# Antibody substitutions at the surface of a DUF1508 protein

The starting design is an antibody Fv that sits across strands and loops of its target, a DUF1508 domain-containing protein from Gammaproteobacteria.

Target sequence: MAATFELKTTPEQQFHFTLVDTDGIDLLIGGEYPSRQEAEQAISEVRTGSLMGHLIAAGKVPAGDSFFVIKNGGGEIIAKSQLFSSQMEFDSSLHQVKDNACVAEITDLTTGS

Starting design: VH: QVQLQESGPGLVKPSETLSLTCTVSGFSIRGIDFHWVRQAPGKGLEWLGVIYSSGTTTYNTPFTSRLTISVDTSKNQFSLKLSSVTAADTAVYYCARGFIDPIDHWGQGTLVTVSS VL: EIVLTQSPDFQSVTPKEKVTITCRASQSVDTNLHWYQQKPDQSPKLLIKHASTLASGIPSRFSGSGSGTDFTLTINSLEAEDAATYYCQQDFDYPYTFGQGTKLEIK

Computed backbone of the complex, before any changes:
């Protein structure tokens, strides 16, 4: 399934992105950025990081749920997945990210009003 | 950018429930890990627990029976309830966020005094 | 739980001097060790993340080093504004814990 970056503004005029699948489910959740340029730079770093195994790291919470993160070249975490209760869901979501993040287009959902 | 503001009663009687709300502005609370940390007067920092955007919580061990952290995404708020308080629960309570990195934004803190 | 022990508890320091604060973990936390500064009547402020990475907006006179169990925060040339209490914190495993704090005063 294809994935798309959704770029939004917050009420305080910060920029925020998510990578979503065709059902609108969040594959990756990005940070907040004071400018569009910084948000788009972070999206570019997610595209690159998704291709490089050493920039992808897994983690678990004490309940046993798992997640993964994408890092930039400086080692900073720039995006994080949802929590997964099963290895199958974790693996499927990670597979979608690795296959689709590098080619995902940006849908601009910032308001123009 | 992100602003966190604690609110709630500054005085709570022993055996009652301490209840605080953290209001988040400038950022949606979706996809964010939110923490409560407290600091007794003249003492160090004590991590109380975290809530994930999924609603999953993890509490520091001494508090598992008394602490509830919850989130209301429609109001951009998360909250703390600590039951059966004693004078030992007197502290400045901070709400904080950790997103991708460690806790990187803190509220200004609110003093809660437990006294008869 | 993982206990973090800082040293010293208190230090009175002359401006321009180098200050070193240590944090020892009771078991390995890899590089999941962070440093915070708290000035009187203020909230904590992130200084160093992941043992050695300077947080955004923090002056380069601050640095961190270490991995595993032994960590160091260094202030290369102390400024008067650096008078504060410093905490290490680990997020390697739950519960998250803080060191007991190190208070720096200016002579």
């Amino acid at each position: 399934m294809a994935a798309t970056f959704e770029l939004k503004t917050t009420p305080e005029q910060q920029f925020h992105f998510t990578l979503v699948d065709t059902d609108g489910i969040d594959l990756l959740i990005g940070g907040e950025y004071p400018s569009r340029q910084e948000a788009e730079q972070a999206i570019s770093e997610v595209r690159t990081g998704s291709l490089m195994g050493h920039l992808i790291a897994a983690g678990k919470v004490p309940a046993g749920d798992s997640f993964f993160v994408i890092k930039n070249g400086g080692g900073e975490i720039i995006a994080k997945s949802q929590l997964f209760s099963s290895q199958m869901e974790f693996d499927s979501s990670l597979h979608q990210v690795k296959d689709n993040a590098c080619v995902a287009e940006i849908t601009d959902l910032t308001t123009g009003s | 950018q992100v602003q966190l503001q604690e609110s709630g009663p500054g005085l709570v009687k022993p055996s009652e429930t301490l209840s605080l709300t953290c209001t988040v502005s400038g950022f949606s609370i979706r996809g964010i890990d939110f923490h409560w940390v407290r600091q007794a007067p003249g003492k160090g920092l004590e991590w109380l627990g975290v809530i994930y955007s999924s609603g999953t919580t993890t509490y520091n061990t001494p508090f598992t029976s008394r602490l509830t952290i919850s989130v209301d995404t429609s109001k951009n708020q998360f909250s703390l309830k600590l039951s059966s308080v004693t004078a030992a629960d007197t502290a400045v309570y901070y709400c904080a966020r950790g997103f991708i990195d460690p806790i990187d934004h803190w509220g200004q803190g609110t003093l809660v005094t437990v006294s008869s | 739980e993982i206990v973090l022990t800082q040293s010293p508890d208190f230090q009175s320091v002359t401006p321009k001097e180098k200050v070193t604060i240590t944090c020892r973990a009771s078991q390995s936390v890899d590089t999941n060790l962070h440093w915070y500064q708290q000035k009187p009547d203020q909230s904590p402020k992130l200084l160093i993340k992941h043992a050695s990475t300077l947080a955004s907006g923090i002056p380069s006179r601050f640095s961190g080093s270490g991995s595993g169990t032994d960590f160091t925060l260094t202030i290369n040339s102390l400024e008067a504004e650096d008078a504060a209490t410093y905490y290490c914190q680990q997020d390697f495993d739950y519960p998250y814990t803080f060191g007991q704090g190190t208070k720096l005063e200016i002579k």

Residues are numbered sequentially along each chain, not by an antibody scheme. Every structure here, like every gain, loss or tie, is computed rather than measured.

In CDR-H3, VH Phe99 lies against target Ile29, Gly30 and Gly31, and VH Ile100 against target Ile77, Ile78 and Ala79. Salt bridges join VH Asp33 to target Lys80 and VH Arg97 to target Glu32. VH Tyr52 covers target Val61 and Leu83, while VH Thr58 and VL Tyr94 meet target Pro62.

## 1. What does VH I100F do in CDR-H3?

The candidate ranks worse than the start, which remains the baseline, the best design so far. Isoleucine fits against target Ile77, Ile78 and Ala79. A ring may be too bulky there, but the new complex cannot be modelled reliably.

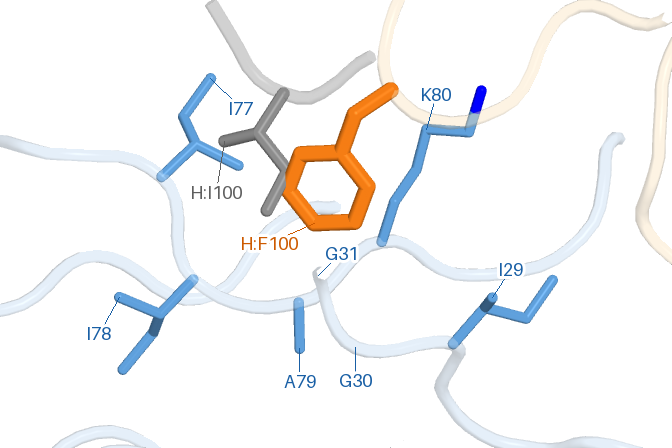
VH I100F near target Ile77, Ile78 and Ala79, with the old side chain gray, the new one orange and target residues blue. Each close-up shows one of several predicted models, with close polar atoms joined by dashes; some don't hold up in repeat predictions, and the text doesn't count them.

## 2. How do VH Y52I and F99W fare together?

Predicted affinity is lower. The original rings cover target Val61 and Leu83, and target Ile29 through Gly31, respectively. The new arrangement is uncertain, and this pair cannot show which substitution is responsible.

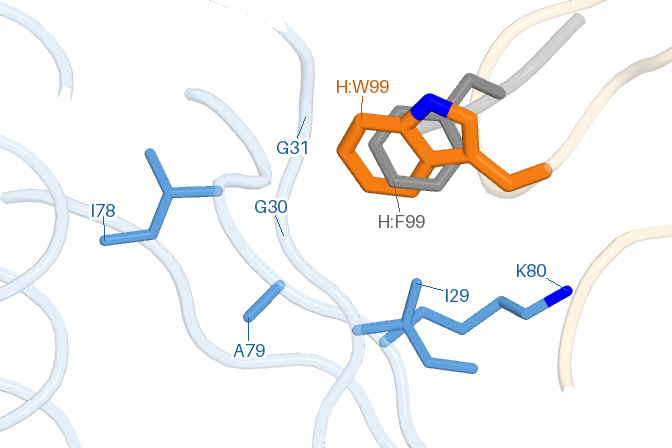
VH F99W beside target Ile29, Gly30 and Gly31.

## 3. What about VH Y52I alone?

It also ranks lower, again without a dependable pose. Tyrosine's broad ring in CDR-H2 plausibly spans target Val61 and Leu83 more fully than isoleucine can.

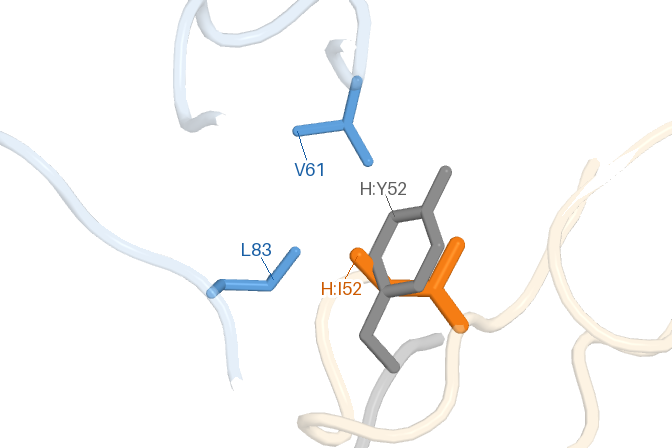
VH Y52I with target Val61 and Leu83.

## 4. How does the polar substitution VH I100N compare?

This candidate is a poorer predicted binder, and its placement is unclear. An amide probably suits the nonpolar target stretch from Ile77 to Ala79 less well. Together with I100F, this suggests that both shape and hydrophobicity matter.

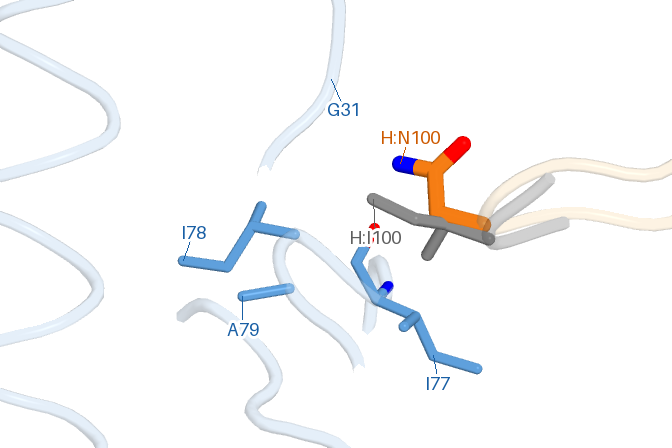
VH I100N, overlaid on the earlier design's pose, near target Ile77, Ile78 and Ala79.

## 5. What follows from VH G31N in CDR-H1?

The candidate ranks far higher. Glycine only grazes target Ile29, whereas asparagine rests against it and hydrogen-bonds to target Asp26. A short amide seems well matched to this partly polar, partly hydrophobic spot. G31N enters the baseline.

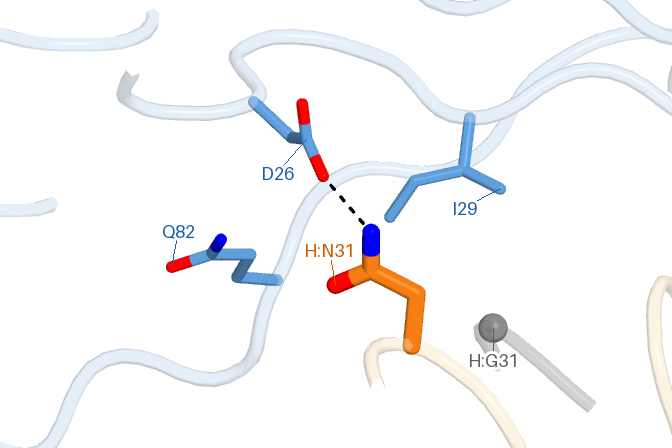
VH G31N with target Asp26, Ile29 and Gln82.

## 6. What happens with VH I29M plus F99L?

The pair is predicted to bind far better. In the baseline, VH Phe99 contacts only target Ile29. Leucine reaches target His16, Ile29, Gly31 and Glu32 and makes a backbone hydrogen bond to target Lys80. VH Ile100 gains contact with target Ile29 and Gly31, VL Thr31 hydrogen-bonds to the backbone of target Gly75, and VH Arg30 no longer sits near the like-charged target Lys8.

Leucine may let CDR-H3 settle more closely. VH position 29 has no lasting target contact before or after, but could contribute indirectly. Both substitutions carry forward.

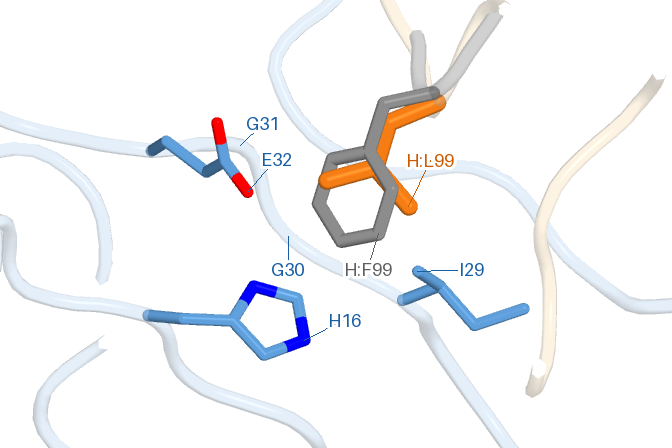
VH F99L among target His16, Ile29, Gly31 and Glu32.

## 7. Where does VH N31I rank?

It ranks far below the new baseline. Isoleucine's side chain cannot reproduce asparagine's hydrogen bond to target Asp26, a plausible cause, although the resulting pose is unreliable.

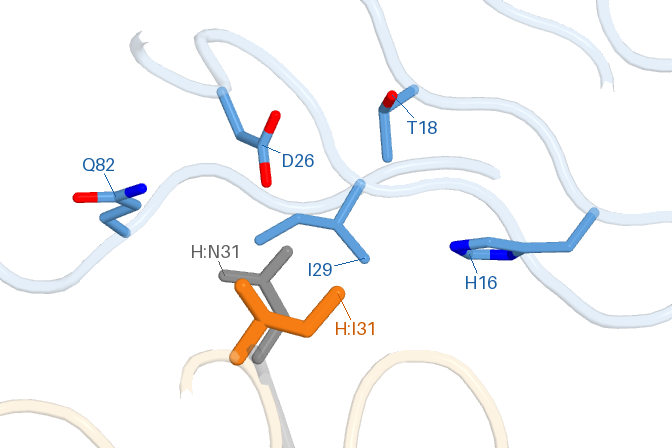
VH N31I, overlaid on the earlier design's pose, near target Asp26 and Ile29.

## 8. What does VL S56A do in CDR-L2?

Predicted affinity is about the same, and the baseline stays. Serine only brushes target Gln14 and Pro34, and alanine makes no consistent contact, so there appears to be little to lose.

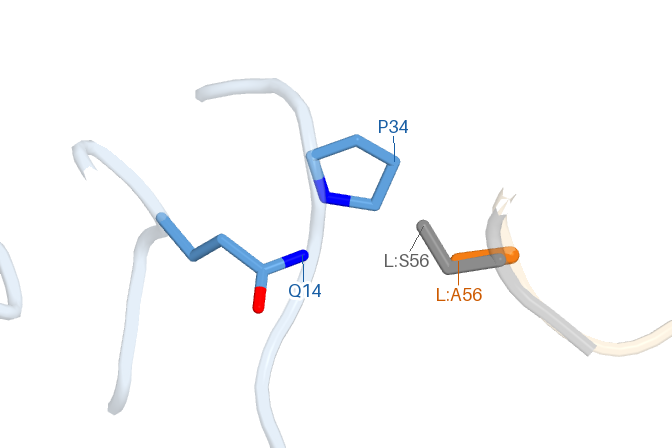
VL S56A with target Gln14 and Pro34.

## 9. How does VH D33R fare in CDR-H1?

It ranks worse. The salt bridge to target Lys80 gives way to neighboring positive charges, which likely repel. VH Leu99 also loses contact with target His16.

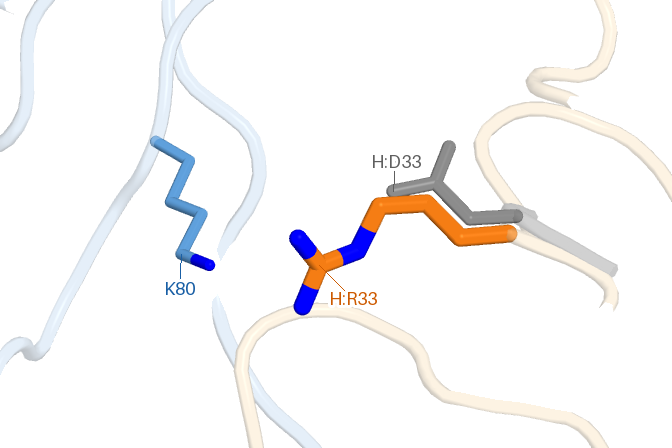
VH D33R beside target Lys80.

## 10. What is the effect of VH L99H?

Predicted affinity is far lower. Of leucine's contacts, histidine keeps only target Ile29. VH Ile100 also parts from target Ile29 and Gly31, and VL Thr53 from target Glu76. A flat, polar ring seems to fit this surface poorly.

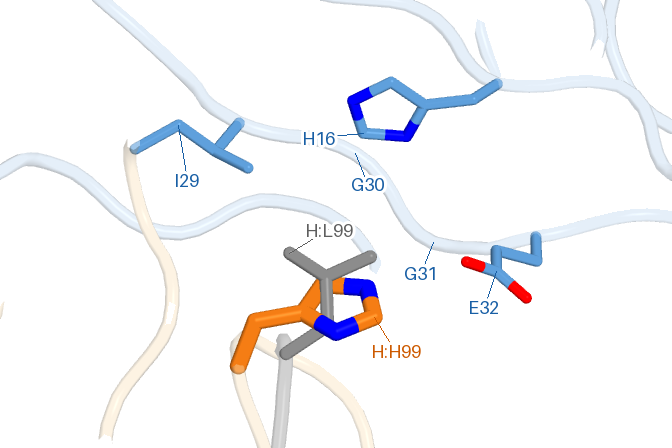
VH L99H with target His16 and Ile29 through Glu32.

## 11. How does VH G26A compare?

The ranking is essentially unchanged, so glycine stays. Either residue at this CDR-H1 position merely skims target Pro11, and the added methyl group finds no new partner.

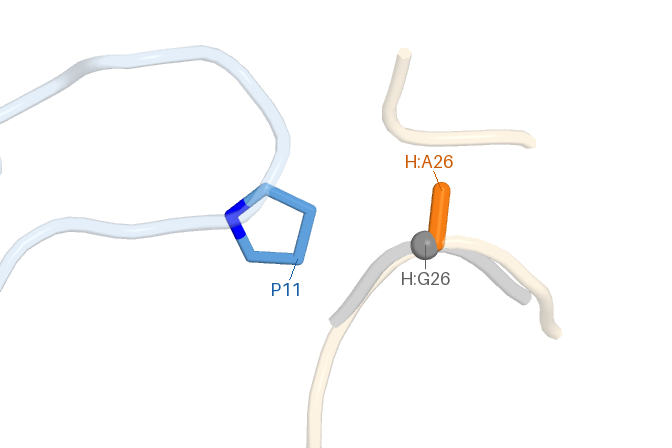
VH G26A near target Pro11.

## 12. What do VH T57Y and L99V do together?

They give a far poorer predicted binder. VH position 57 has no stable target contact in either form. Valine trades leucine's broad contact for a light touch on target Ile29, and VH Val2 leaves target Glu12. Valine may be too short, though its effect is not isolated.

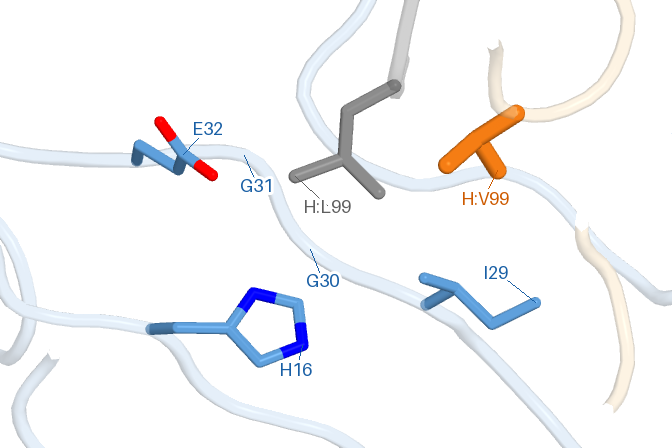
VH L99V with target His16 and Ile29 through Glu32.

## 13. Where does VH N31E with R97S rank?

This pair ranks far lower. VH Glu31 keeps contact with target Ile29, forms a salt bridge with target Lys8 and hydrogen-bonds to target His16, but brings negative charge beside target Asp26. VH Ser97 gives up the salt bridge to target Glu32, and VL Thr31 loses its bond to target Gly75. The costs apparently outweigh the gains, and either substitution could be responsible.

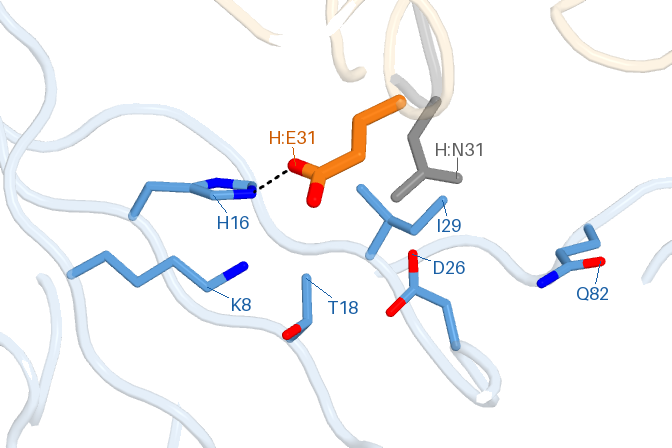
VH N31E among target Lys8, His16, Asp26 and Ile29.

## 14. What follows from VL Y94K in CDR-L3?

The candidate is predicted to bind far worse. Tyrosine lies against target Val61 and Pro62, while lysine retains only the proline. VH Ile100 also loses target Ala79. A flexible, charged chain probably covers this nonpolar patch less well than a ring.

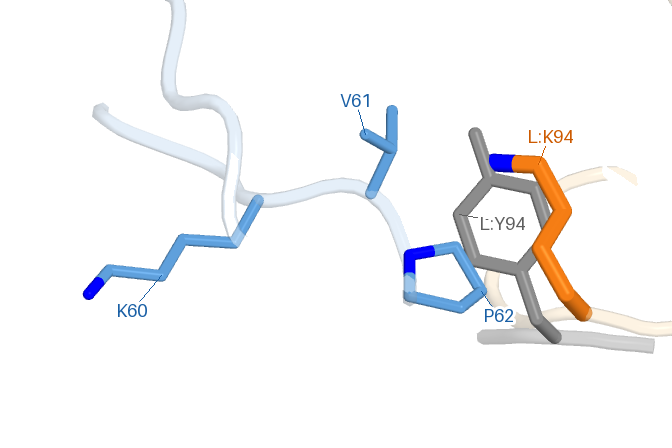
VL Y94K beside target Lys60, Val61 and Pro62.

## 15. How do VH N31L and S54N fare?

They rank far worse. VH Leu31 touches target Asp26, Ile29 and Gln82 but lacks asparagine's hydrogen bond. VH Asn54 firms up serine's faint contact with target Leu83 and hydrogen-bonds to target Asp65. However, the pose shifts, separating VL Thr31 from target Gly75 and VL His50 from target Glu76. These losses may explain the result, without singling out either substitution.

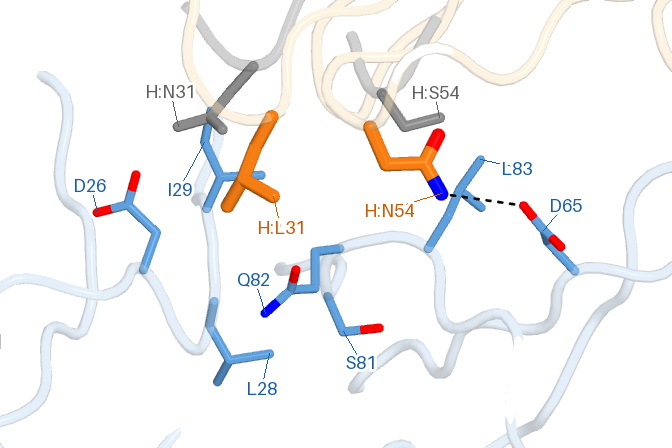
VH N31L and S54N with target Asp26, Ile29, Asp65, Gln82 and Leu83.

## 16. What does VH D101S do in CDR-H3?

Predicted affinity is higher. Aspartate sits near the likewise negative target Glu76, whereas neutral serine lightly touches target Ile77. Relief of repulsion is the likely benefit, even though VH Ile100 loses contact with target Gly31 and Ala79. D101S joins the baseline.

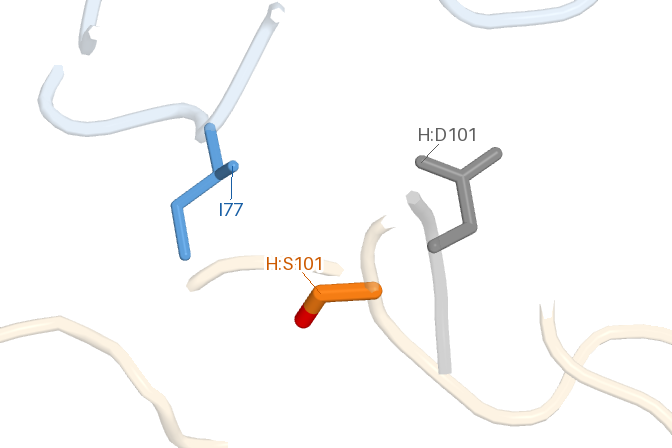
VH D101S near target Ile77.

## 17. How does VH L99Y compare?

It ranks lower. Tyrosine keeps target Ile29, Gly31 and Glu32 and hydrogen-bonds to the backbone of target Gly30, but loses target His16. Neighboring VH Ile100 loses target Ile29, Ile78 and Lys80, suggesting that the larger ring disturbs the loop's fit.

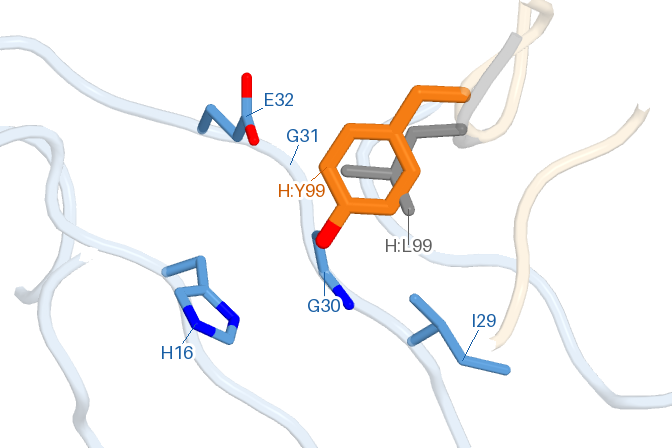
VH L99Y with target His16 and Ile29 through Glu32.

## 18. What is the effect of VL T31Y in CDR-L1?

It ranks about level with the baseline and is not kept. Tyrosine preserves contact with target Gly75 but drops threonine's hydrogen bond to that residue's backbone. The contacts do not show why this costs so little.

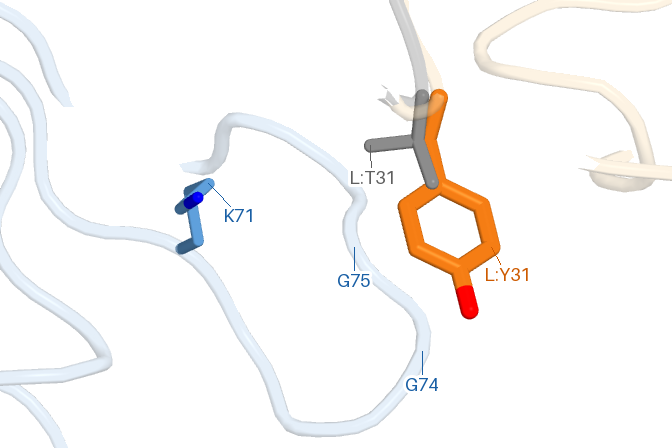
VL T31Y beside target Lys71, Gly74 and Gly75.

## The resulting design

Candidate 16 is the best overall. It carries VH I29M, G31N, F99L and D101S, ranks far better than the start and has a confidently predicted interface.

Final design: VH: QVQLQESGPGLVKPSETLSLTCTVSGFSMRNIDFHWVRQAPGKGLEWLGVIYSSGTTTYNTPFTSRLTISVDTSKNQFSLKLSSVTAADTAVYYCARGLISPIDHWGQGTLVTVSS VL: EIVLTQSPDFQSVTPKEKVTITCRASQSVDTNLHWYQQKPDQSPKLLIKHASTLASGIPSRFSGSGSGTDFTLTINSLEAEDAATYYCQQDFDYPYTFGQGTKLEIK

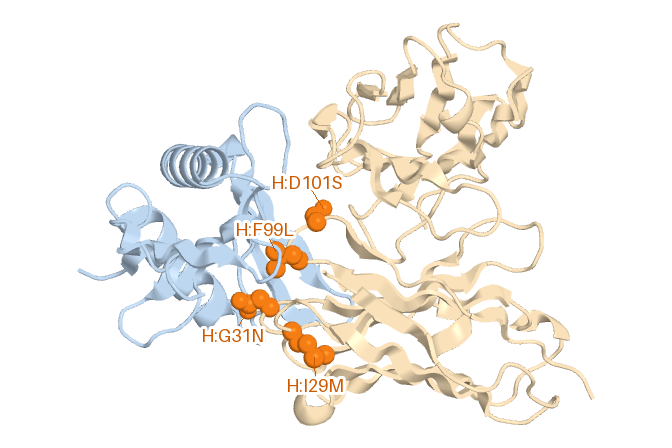
The whole final complex, with the target pale blue, the binder pale orange and side chains that differ from the start as orange spheres.

## What this target wants from a binder

In CDR-H3, the predictions favor medium-sized aliphatic side chains: VH Leu99 against target His16, Ile29, Gly31 and Glu32, and VH Ile100 against target Ile29, Gly30, Ile78 and Lys80. Aromatic rings are favored at VH Tyr52 and VL Tyr94, over the target patch of Val61, Pro62 and Leu83.

Around these, the preferred polar groups complement the target. VH Asn31 offers a neutral hydrogen-bond donor to target Asp26, VH Asp33 pairs with target Lys80, and uncharged VH Ser101 avoids repelling target Glu76. VH Arg97 pairs with target Glu32, though its contribution is never isolated.

The predictions argue against aromatic or polar replacements at VH 99 and 100, losing the amide at VH 31, removing the rings at VH 52 or VL 94, and placing like charges beside target Lys80 or Glu76. A new local contact is worth having chiefly when the rest of the interface stays in place.